# Side-chain replacements in a minibinder for an ImmA/IrrE metallo-endopeptidase

The target is an ImmA/IrrE family metallo-endopeptidase from Lactobacillaceae.

Target sequence: MENDLVQWLMNWAFDRGISVTFNPYLPPSLPHCASAVKRKVLMNWKYGNPDEIPFALAHEIGHIVDDDPGTRYYKSATLHDKAEYRANLFGIHLLKQYCAAHDISIDSAIKFCEVFGIPEKLDYIVSLELSKG

Starting binder: MKEKKEKELREELRSLMKIVKYLIKNNGDPSVIHKAIIKLLKLMAKLYDLHFDFSAFLGADFDDLKELYRIIMDFFVDDEDLEEEQ

Predicted complex (target, then binder):
């Protein structure tokens, strides 16, 4: 699961001109980073819970593909939250696309979050997105 | 972003990078270096539409901040960004 999924996400990004890099020498304190202008993602295997890497990568890709210029300069908590929400939603949609491409059927939001490393606090949002089809 | 404003921000980025490198090399005041690094990262967020959890830099001690700063610069800043415009 983990290797095939992460590779699929990296290929998905590559096909759209996005460079994804996992640097094995990063300190654990460095969060994942994305630049929409440079179209580059820096992923850190040591940052946080490794089970969350698939969703974290999909989320970072979302910052690049589904960028909202109005949130570009994180000047307020509200703008930051909107950018994070858009990236979370994109990540969920991309993982649904992975499921469709691989004939994977997961109807439970809880199981979907467990399989893809989505934080438990997003269970309700995932349930809404799964109900859409 | 307007071309003139983007040019001004790139010039400020180059200037701050030189200042930070000089201050670190010469053991400058840690509080001044800290503030300069934070300002530099905020400029990158504007120029490169950079998305990251800023709290990692705000809460870092001085040695950690320097390491995080160097990693981010090396990854996102390329030679074209460092070239001065005519």
């Amino acid at each position: 699961m983990e290797n095939d999924l992460v590779q699929w996400l990296m290929n998905w990004a590559f096909d759209r001109g996005i460079s994804v890099t996992f640097n094995p020498y990063l300190p654990p304190s460095l969060p994942h980073c994305a630049s929409a202008v440079k179209r580059k993602v820096l992923m850190n295997w040591k940052y946080g819970n490794p089970d969350e890497i698939p969703f974290a990568l999909a989320h970072e890709i979302g910052h690049i593909v589904d960028d909202d210029p109005g949130t570009r300069y994180y000047k307020s908590a509200t703008l930051h939250d909107k950018a994070e929400y858009r990236a979370n939603l994109f990540g969920i949609h991309l993982l649904k696309q992975y499921c469709a491409a691989h004939d994977i059927s997961i109807d439970s939001a809880i199981k979907f979050c467990e399989v893809f490393g989505i934080p438990e606090k997003l269970d309700y949002i995932v349930s809404l997105e799964l109900s859409k089809g | 972003m307007k071309e003139k404003k983007e040019k001004e921000l790139r010039e400020e980025l180059r200037s701050l990078m030189k200042i930070v490198k000089y201050l670190i090399k010469n053991n400058g005041d840690p509080s001044v270096i800290h503030k300069a690094i934070i300002k530099l990262l905020k400029l990158m967020a504007k120029l490169y539409d950079l998305h990251f959890d800023f709290s990692a830099f705000l809460g870092a001690d001085f040695d950690d901040l320097k390491e995080l700063y160097r990693i981010i610069m090396d990854f996102f800043v390329d030679d074209e960004d460092l070239e001065e415009e005519q």

Every structure and binding outcome here comes from computation rather than measurement.

## 1. Leu50Val

The binder's Leu50 lies in a loop, against Ser35 on a target strand. Once Leu50Val is made, the binder is predicted to grip the target about as tightly as the running best, here the starting design. Valine still meets Ser35, so a shorter hydrophobic side chain appears sufficient. Leucine stays.

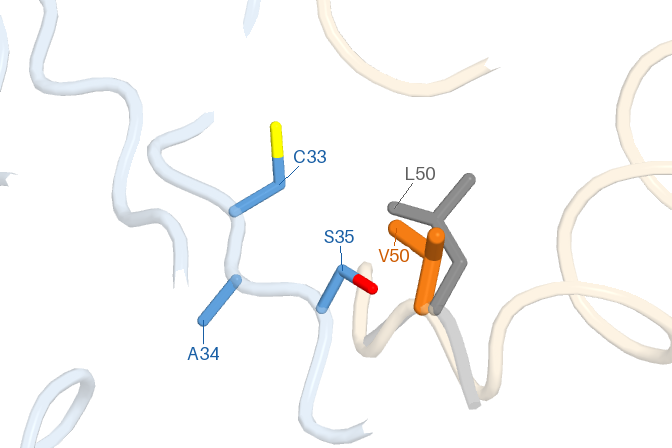
Close-up of Leu50Val, with the old side chain in gray, the new one in orange and the target's Cys33, Ala34 and Ser35 in blue. Dashes in these pictures mark polar contacts in a single prediction; the discussion ignores those that don't recur across predictions.

## 2. Phe52Gly and Ile71Met

The binder's loop residue Phe52 touches target Cys33, while Ile71, in helix 4, rests against target Leu26, Pro27 and Leu30. With both replacements, the predicted complex seems far more loosely bound. No reliable binding arrangement emerges. Glycine removes a hydrophobic contact and frees the loop, which may be the cause, although methionine could also contribute. Both are discarded.

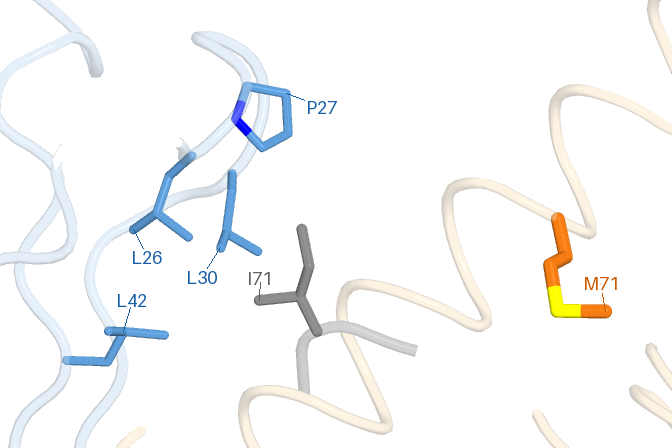
Ile71Met overlaid on the earlier pose, beside target Leu26, Pro27, Leu30 and Leu42.

## 3. Tyr48Phe

Tyr48, in binder helix 2, hydrogen-bonds through its backbone to target Ser35 and Val37 and leans against target Lys38. The modeled complex suggests that Tyr48Phe tightens binding. Phenylalanine keeps all these contacts, so they do not explain the gain; perhaps the hydroxyl was shedding water without finding a partner. This variant becomes the running best.

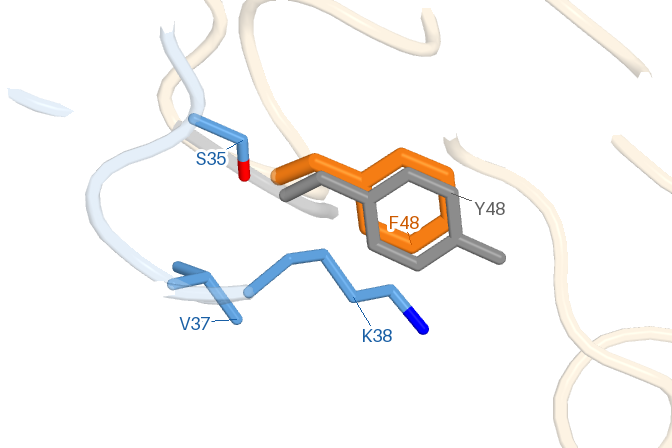
Tyr48Phe with target Ser35, Val37 and Lys38.

## 4. Ala45Arg

Ala45, also in binder helix 2, only grazes target Arg72 and Lys75. The predicted interaction of the Ala45Arg variant loses much of its strength against the running best, and the binder cannot be placed with confidence. A long, positive side chain probably meets both crowding and repulsion beside these basic residues. Alanine stays.

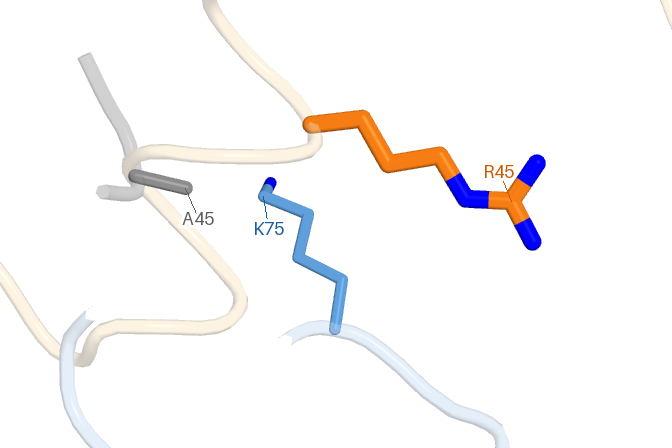
Ala45Arg overlaid on the earlier pose, near target Lys75.

## 5. Ile72Lys

Ile72, in binder helix 4, sits against target Leu30. In comparison to the running best, the binder carrying Ile72Lys shows a large loss of predicted affinity. Lysine scarcely reaches Leu30 or Cys33 of the target, and the neighboring Ile71 loses target Pro27. A charge likely suits this nonpolar patch poorly, and isoleucine is retained.

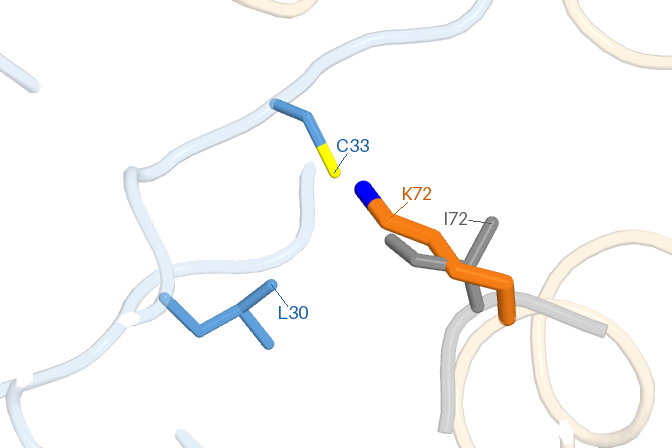
Ile72Lys with target Leu30 and Cys33.

## 6. Lys42Asp and His51Thr

Lys42, in binder helix 2, has no steady target contact. The loop residue His51 pairs its backbone with target Ala34, and both touches and hydrogen-bonds to target His63. Once both replacements are made, the binder is expected to grip more loosely than the running best.

Asp42 remains out of contact. Thr51 keeps the backbone pairing and gains hydrogen bonds to target Ala34 and Glu60, but loses the one to His63. Backbone bonds from binder Phe48 to target Val37 and from binder Asp49 to target Ala36 also vanish, so the new bonds may not repay the disruption. Neither replacement is kept.

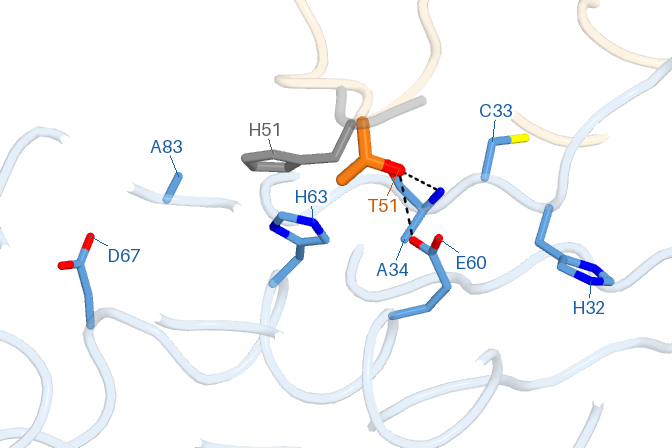
His51Thr with target residues including Ala34, Glu60 and His63.

## 7. Leu50Ser and Ile71Val

In the running best, Leu50 touches target Ser35, and Ile71 covers target Leu26 and Pro27. With both replacements, the modeled complex seems much more loosely bound. Ser50 only brushes target Ala34 and Ser35, and Val71 holds Leu26 alone. Lost hydrophobic surface is a plausible cause, though the share of each site is unknown. The pair is dropped.

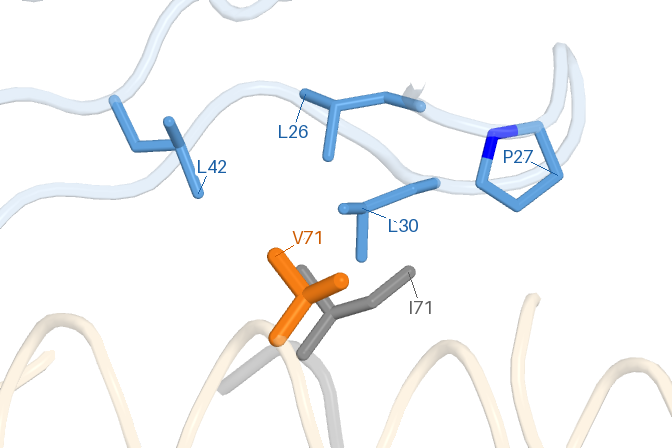
Ile71Val with target Leu26, Pro27, Leu30 and Leu42.

## 8. Phe48Ala and His51Tyr

The binder's Phe48 lies against target Lys38 and makes backbone bonds to Ser35 and Val37, while His51 engages target Ala34 and His63. The modeled complex suggests that replacing both greatly loosens binding. The prediction settles on no dependable pose. Losing the ring at 48 or enlarging the one at 51 could upset the backbone pairing. Neither is carried forward.

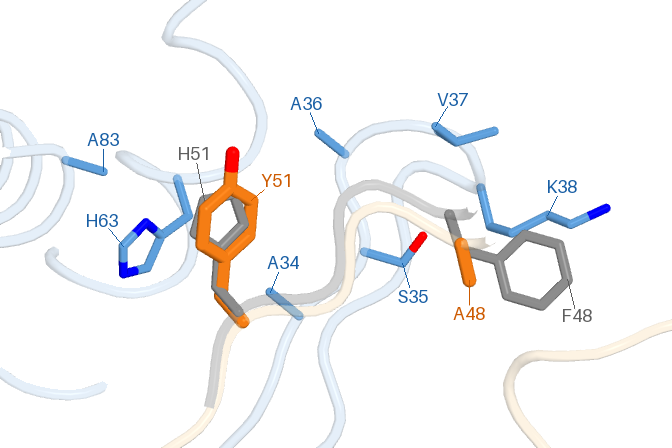
Phe48Ala and His51Tyr with target Ala34 through Lys38, His63 and Ala83.

## 9. Phe76His

Phe76, in binder helix 4, spreads over target Cys33, Ala34, Ser35 and Lys40. The interaction made by the Phe76His variant is predicted to lose strength against the running best. Histidine touches only Cys33, suggesting that its smaller, more polar ring cannot cover this strand surface. Phenylalanine stays.

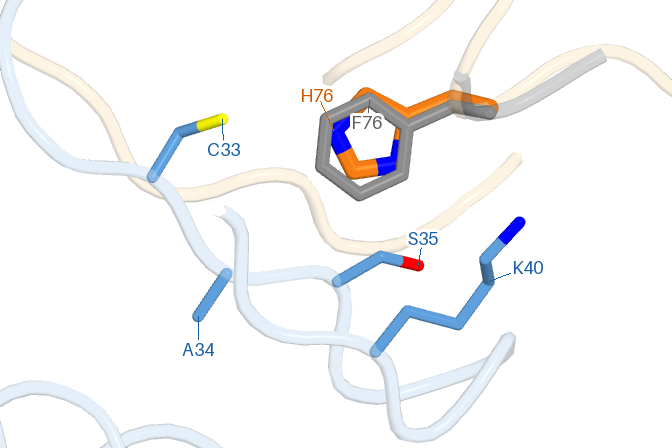
Phe76His with target Cys33, Ala34, Ser35 and Lys40.

## 10. Leu9Met

Leu9, in binder helix 1, contacts target Tyr73. In comparison to the running best, the binder carrying Leu9Met shows essentially no change in computed affinity. Methionine keeps the contact, so either hydrophobic side chain seems adequate. A salt bridge appears between binder Glu6 and target Arg72 without evident benefit, and leucine remains.

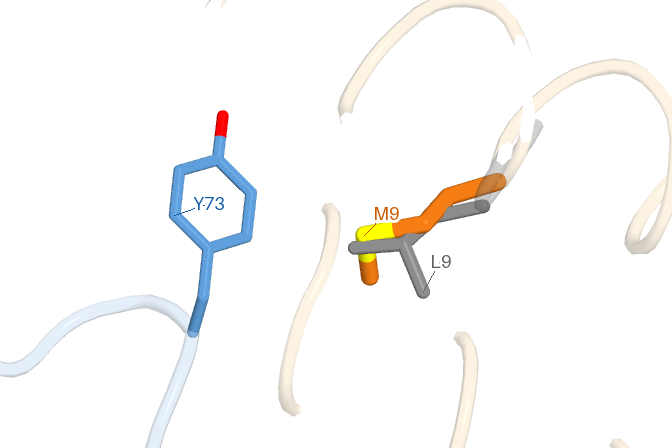
Leu9Met with target Tyr73.

## 11. Asp53Tyr and Asp81Glu

Both aspartates lie in binder loops: Asp53 against target Pro31, and Asp81 in a salt bridge with target Lys38. Once both replacements are made, the binder is predicted to grip far more loosely than the running best. Glu81 preserves the bridge, but Tyr53 leaves Pro31 and merely skims target His80. Contacts with target Lys40, Arg72 and Tyr73 lapse elsewhere. The bulky tyrosine is the likelier cause, though it is not tested alone. Both aspartates stay.

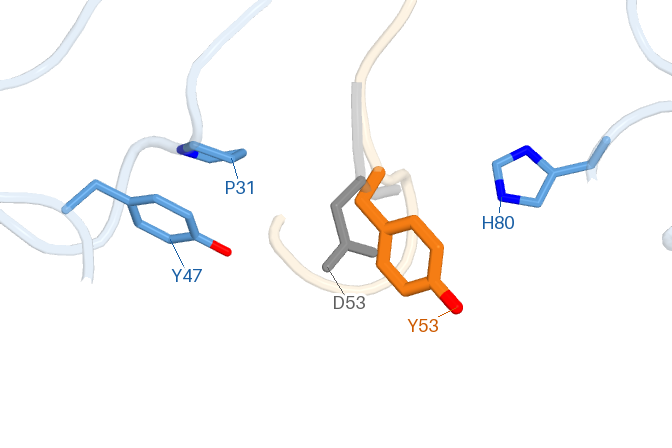
Asp53Tyr with target Pro31, Tyr47 and His80.

## 12. Lys42Arg and Phe52Ile

The binder's Lys42 makes no lasting target contact, and Phe52 meets target Cys33. With both replacements, the predicted complex seems more tightly bound. Arg42 still has no steady partner, whereas Ile52 reaches target Pro31 as well as Cys33, although binder Leu50 loses target Ser35. The branched side chain may fit this surface better, but arginine's part cannot be separated. Both enter the running best.

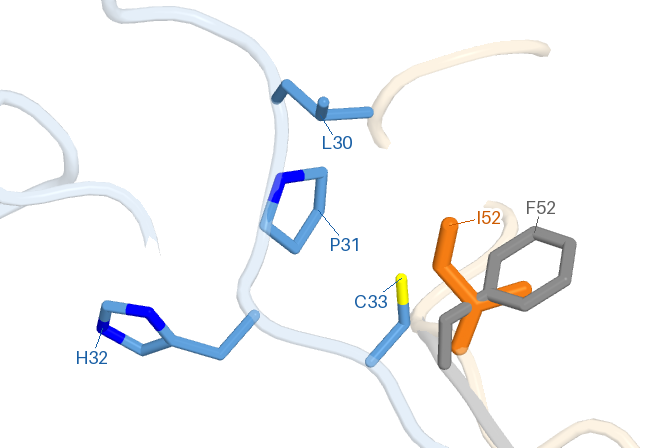
Phe52Ile with target Leu30, Pro31, His32 and Cys33.

## 13. Asp49Gly and Asp64Glu

The binder's loop residue Asp49 pairs its backbone with target Ala36 and touches Ala36 and Arg72. It forms a salt bridge with target Lys75, but also lies near the like charge of target Asp67. Asp64, in binder helix 4, has no steady target contact. The modeled complex suggests that the two replacements tighten binding.

Gly49 keeps only the backbone bond, and binder Phe48 gains its own to Ala36. The longer Glu64 hydrogen-bonds to target Ser29. Relief of repulsion, closer backbone pairing or the added reach could each outweigh the lost salt bridge. Both replacements are carried forward.

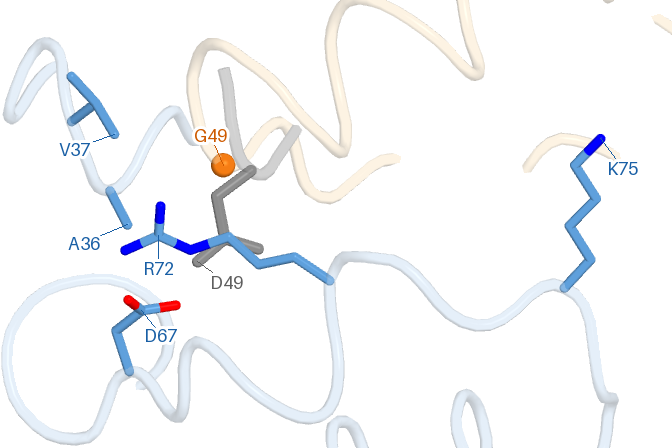
Asp49Gly with target Ala36, Val37, Asp67, Arg72 and Lys75.

## 14. Asp78Gln

Asp78, in the loop after binder helix 4, forms a salt bridge with target Lys38. The predicted interaction of the Asp78Gln variant roughly keeps the strength of the running best. Glutamine makes only glancing contact with target Lys38 and Lys40. The bridge seems dispensable, perhaps because binder Asp81 also pairs with Lys38. Aspartate is left in place.

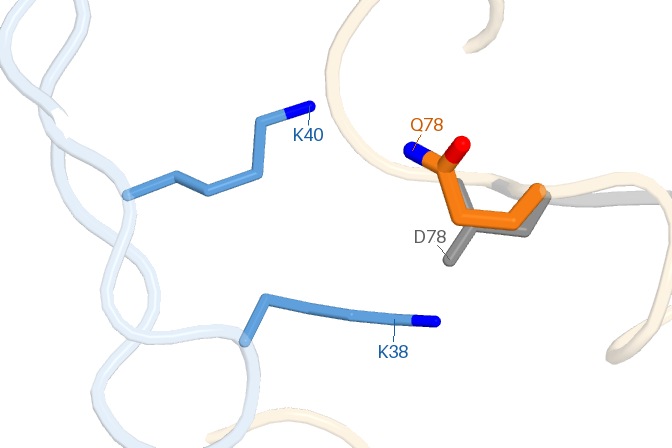
Asp78Gln with target Lys38 and Lys40.

## 15. Glu67Tyr

Glu67, in binder helix 4, now lies at the margin of target Pro27. In comparison to the running best, the binder carrying Glu67Tyr shows little change in predicted affinity. Tyrosine settles against Pro27 while binder Leu68 loses that proline, so one contact may simply offset the other. Glutamate stays.

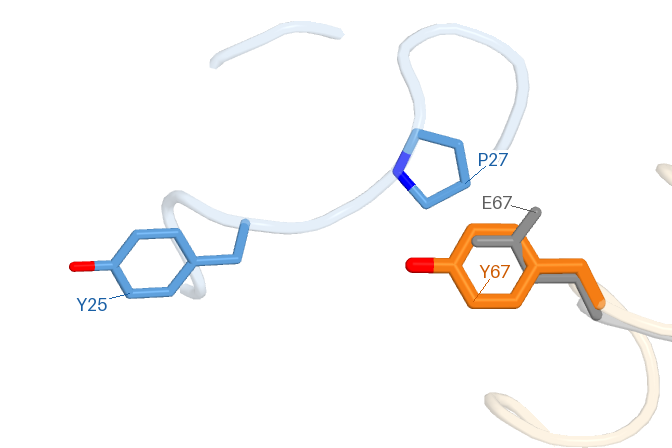
Glu67Tyr with target Tyr25 and Pro27.

## 16. Arg42Tyr and His51Ser

The binder's Arg42 has no regular target partner, while His51 hydrogen-bonds to target Ala34 and His63. Once both replacements are made, the binder is expected to grip more loosely than the running best. Tyr42 and binder Ala45 gain contact with target Arg72. Ser51 keeps its backbone bond and still touches His63, but no longer hydrogen-bonds to it. The parallel with step 6 suggests that this bond matters, although both steps also remove a positive charge at 42. The pair is discarded.

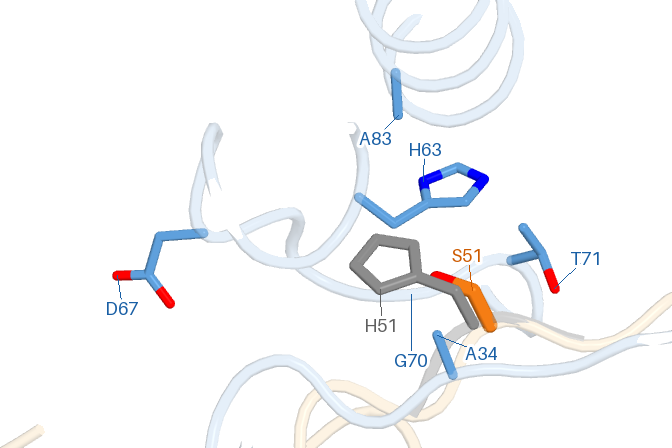
His51Ser with target residues including Ala34, His63 and Asp67.

## 17. Phe48Val and Ile72Glu

The binder's Phe48 bonds through its backbone to target Ser35, Ala36 and Val37 and rests on Lys38; Ile72 meets target Leu30. With both replacements, the computed complex seems far more loosely bound. No trustworthy docking arrangement is found. As in step 5, a charge at 72 could suffice to explain the loss, so the cost of valine is uncertain. Neither is kept.

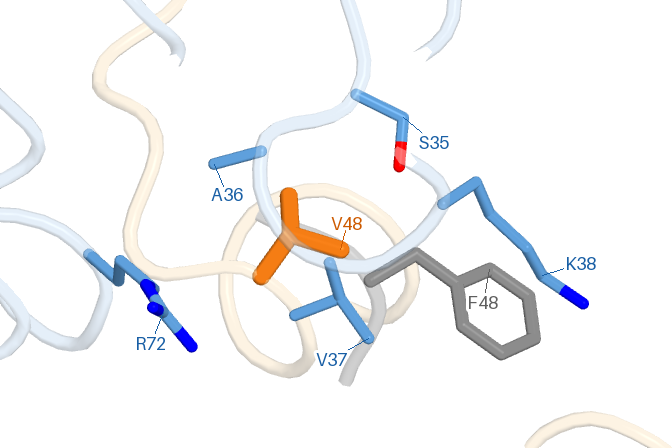
Phe48Val overlaid on the earlier pose, with target Ser35 through Lys38 and Arg72.

## 18. Ala56Trp and Leu68Met

Ala56, in binder helix 3, touches target Pro31, and Leu68, in helix 4, spans target Pro27 and Leu30. The modeled complex suggests that the two replacements loosen binding. Trp56 meets target Ser29 instead, Met68 retains only Leu30, and binder Asp53 loses Pro31. Tryptophan may be too large to sit beside that proline, though methionine may share responsibility. Both are dropped.

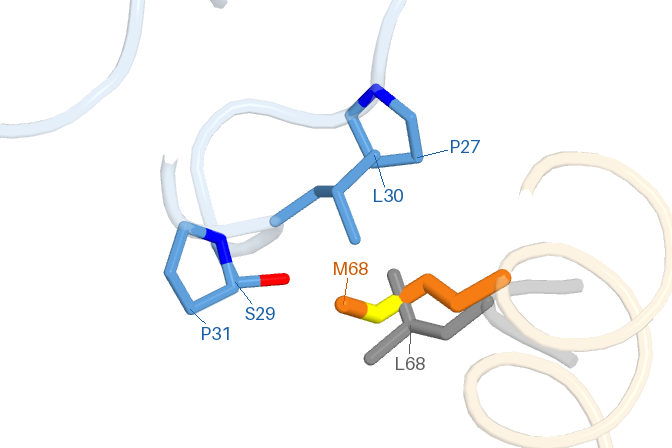
Leu68Met with target Pro27, Ser29, Leu30 and Pro31.

## 19. Leu47Phe and Phe76Tyr

Leu47, in binder helix 2, just brushes target Val37, while Phe76 covers target Cys33, Ala34, Ser35 and Lys40. The interaction made by the doubly replaced variant is predicted to keep about the strength of the running best. Phe47 remains marginal. Tyr76 preserves the coverage, adds target Lys38 and hydrogen-bonds to the target backbone at Cys33, Ala34 and Lys40. These bonds may only repay the cost of burying a hydroxyl. The running best stands.

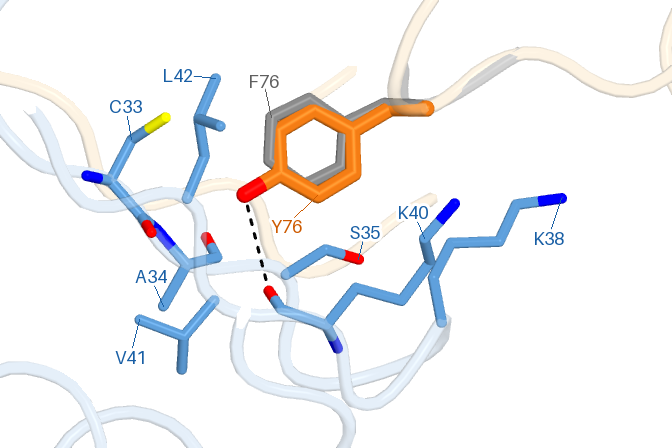
Phe76Tyr with target residues including Cys33, Ala34, Ser35, Lys38 and Lys40.

## The final design

The best design overall is that of step 13, carrying Lys42Arg, Tyr48Phe, Asp49Gly, Phe52Ile and Asp64Glu. Its interface is confidently modeled, and it is predicted to bind far better than the starting design.

Final binder: MKEKKEKELREELRSLMKIVKYLIKNNGDPSVIHKAIIKLLRLMAKLFGLHIDFSAFLGADFDELKELYRIIMDFFVDDEDLEEEQ

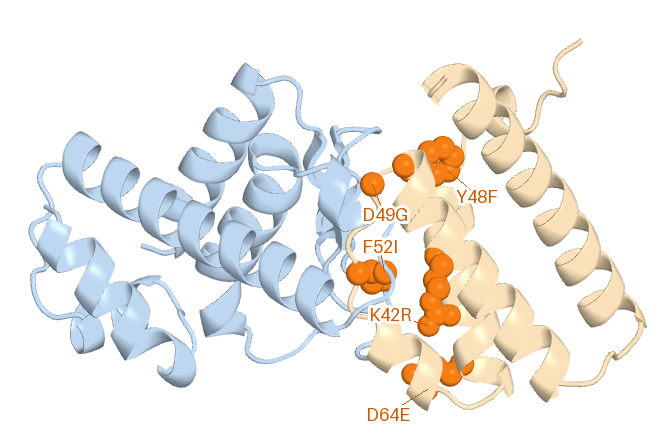
The whole final complex, with the target in pale blue, the binder in pale orange and side chains that differ from the start as orange spheres.

## What the target wants

The predictions favor a binder whose residues 48 to 51 pair their backbone with target Ala34 through Val37. Phenylalanine at 48 is the one improvement isolated by a single replacement. Glycine at 49 with glutamate at 64, and isoleucine at 52 with arginine at 42, are favored as pairs. Histidine at 51, bonded to target His63, appears worth keeping, though it is never replaced alone.

Binder helix 4 supplies the main hydrophobic face. The models favor aliphatic side chains at 68, 71 and 72 against target Leu26, Pro27 and Leu30, and phenylalanine or possibly tyrosine at 76 over the target's strands. Phe75, never varied, lies beside it on target Thr21, Lys40, Val41 and Leu42.

The predictions argue against arginine at binder position 45, a charge at 72 and histidine at 76. Less directly, they disfavor bulky rings at 53 and 56 and shrinking the side chains at 48 and 71. Binder positions 9, 67 and 78 tolerate the replacements tried, and extra contacts alone do not ensure tighter predicted binding.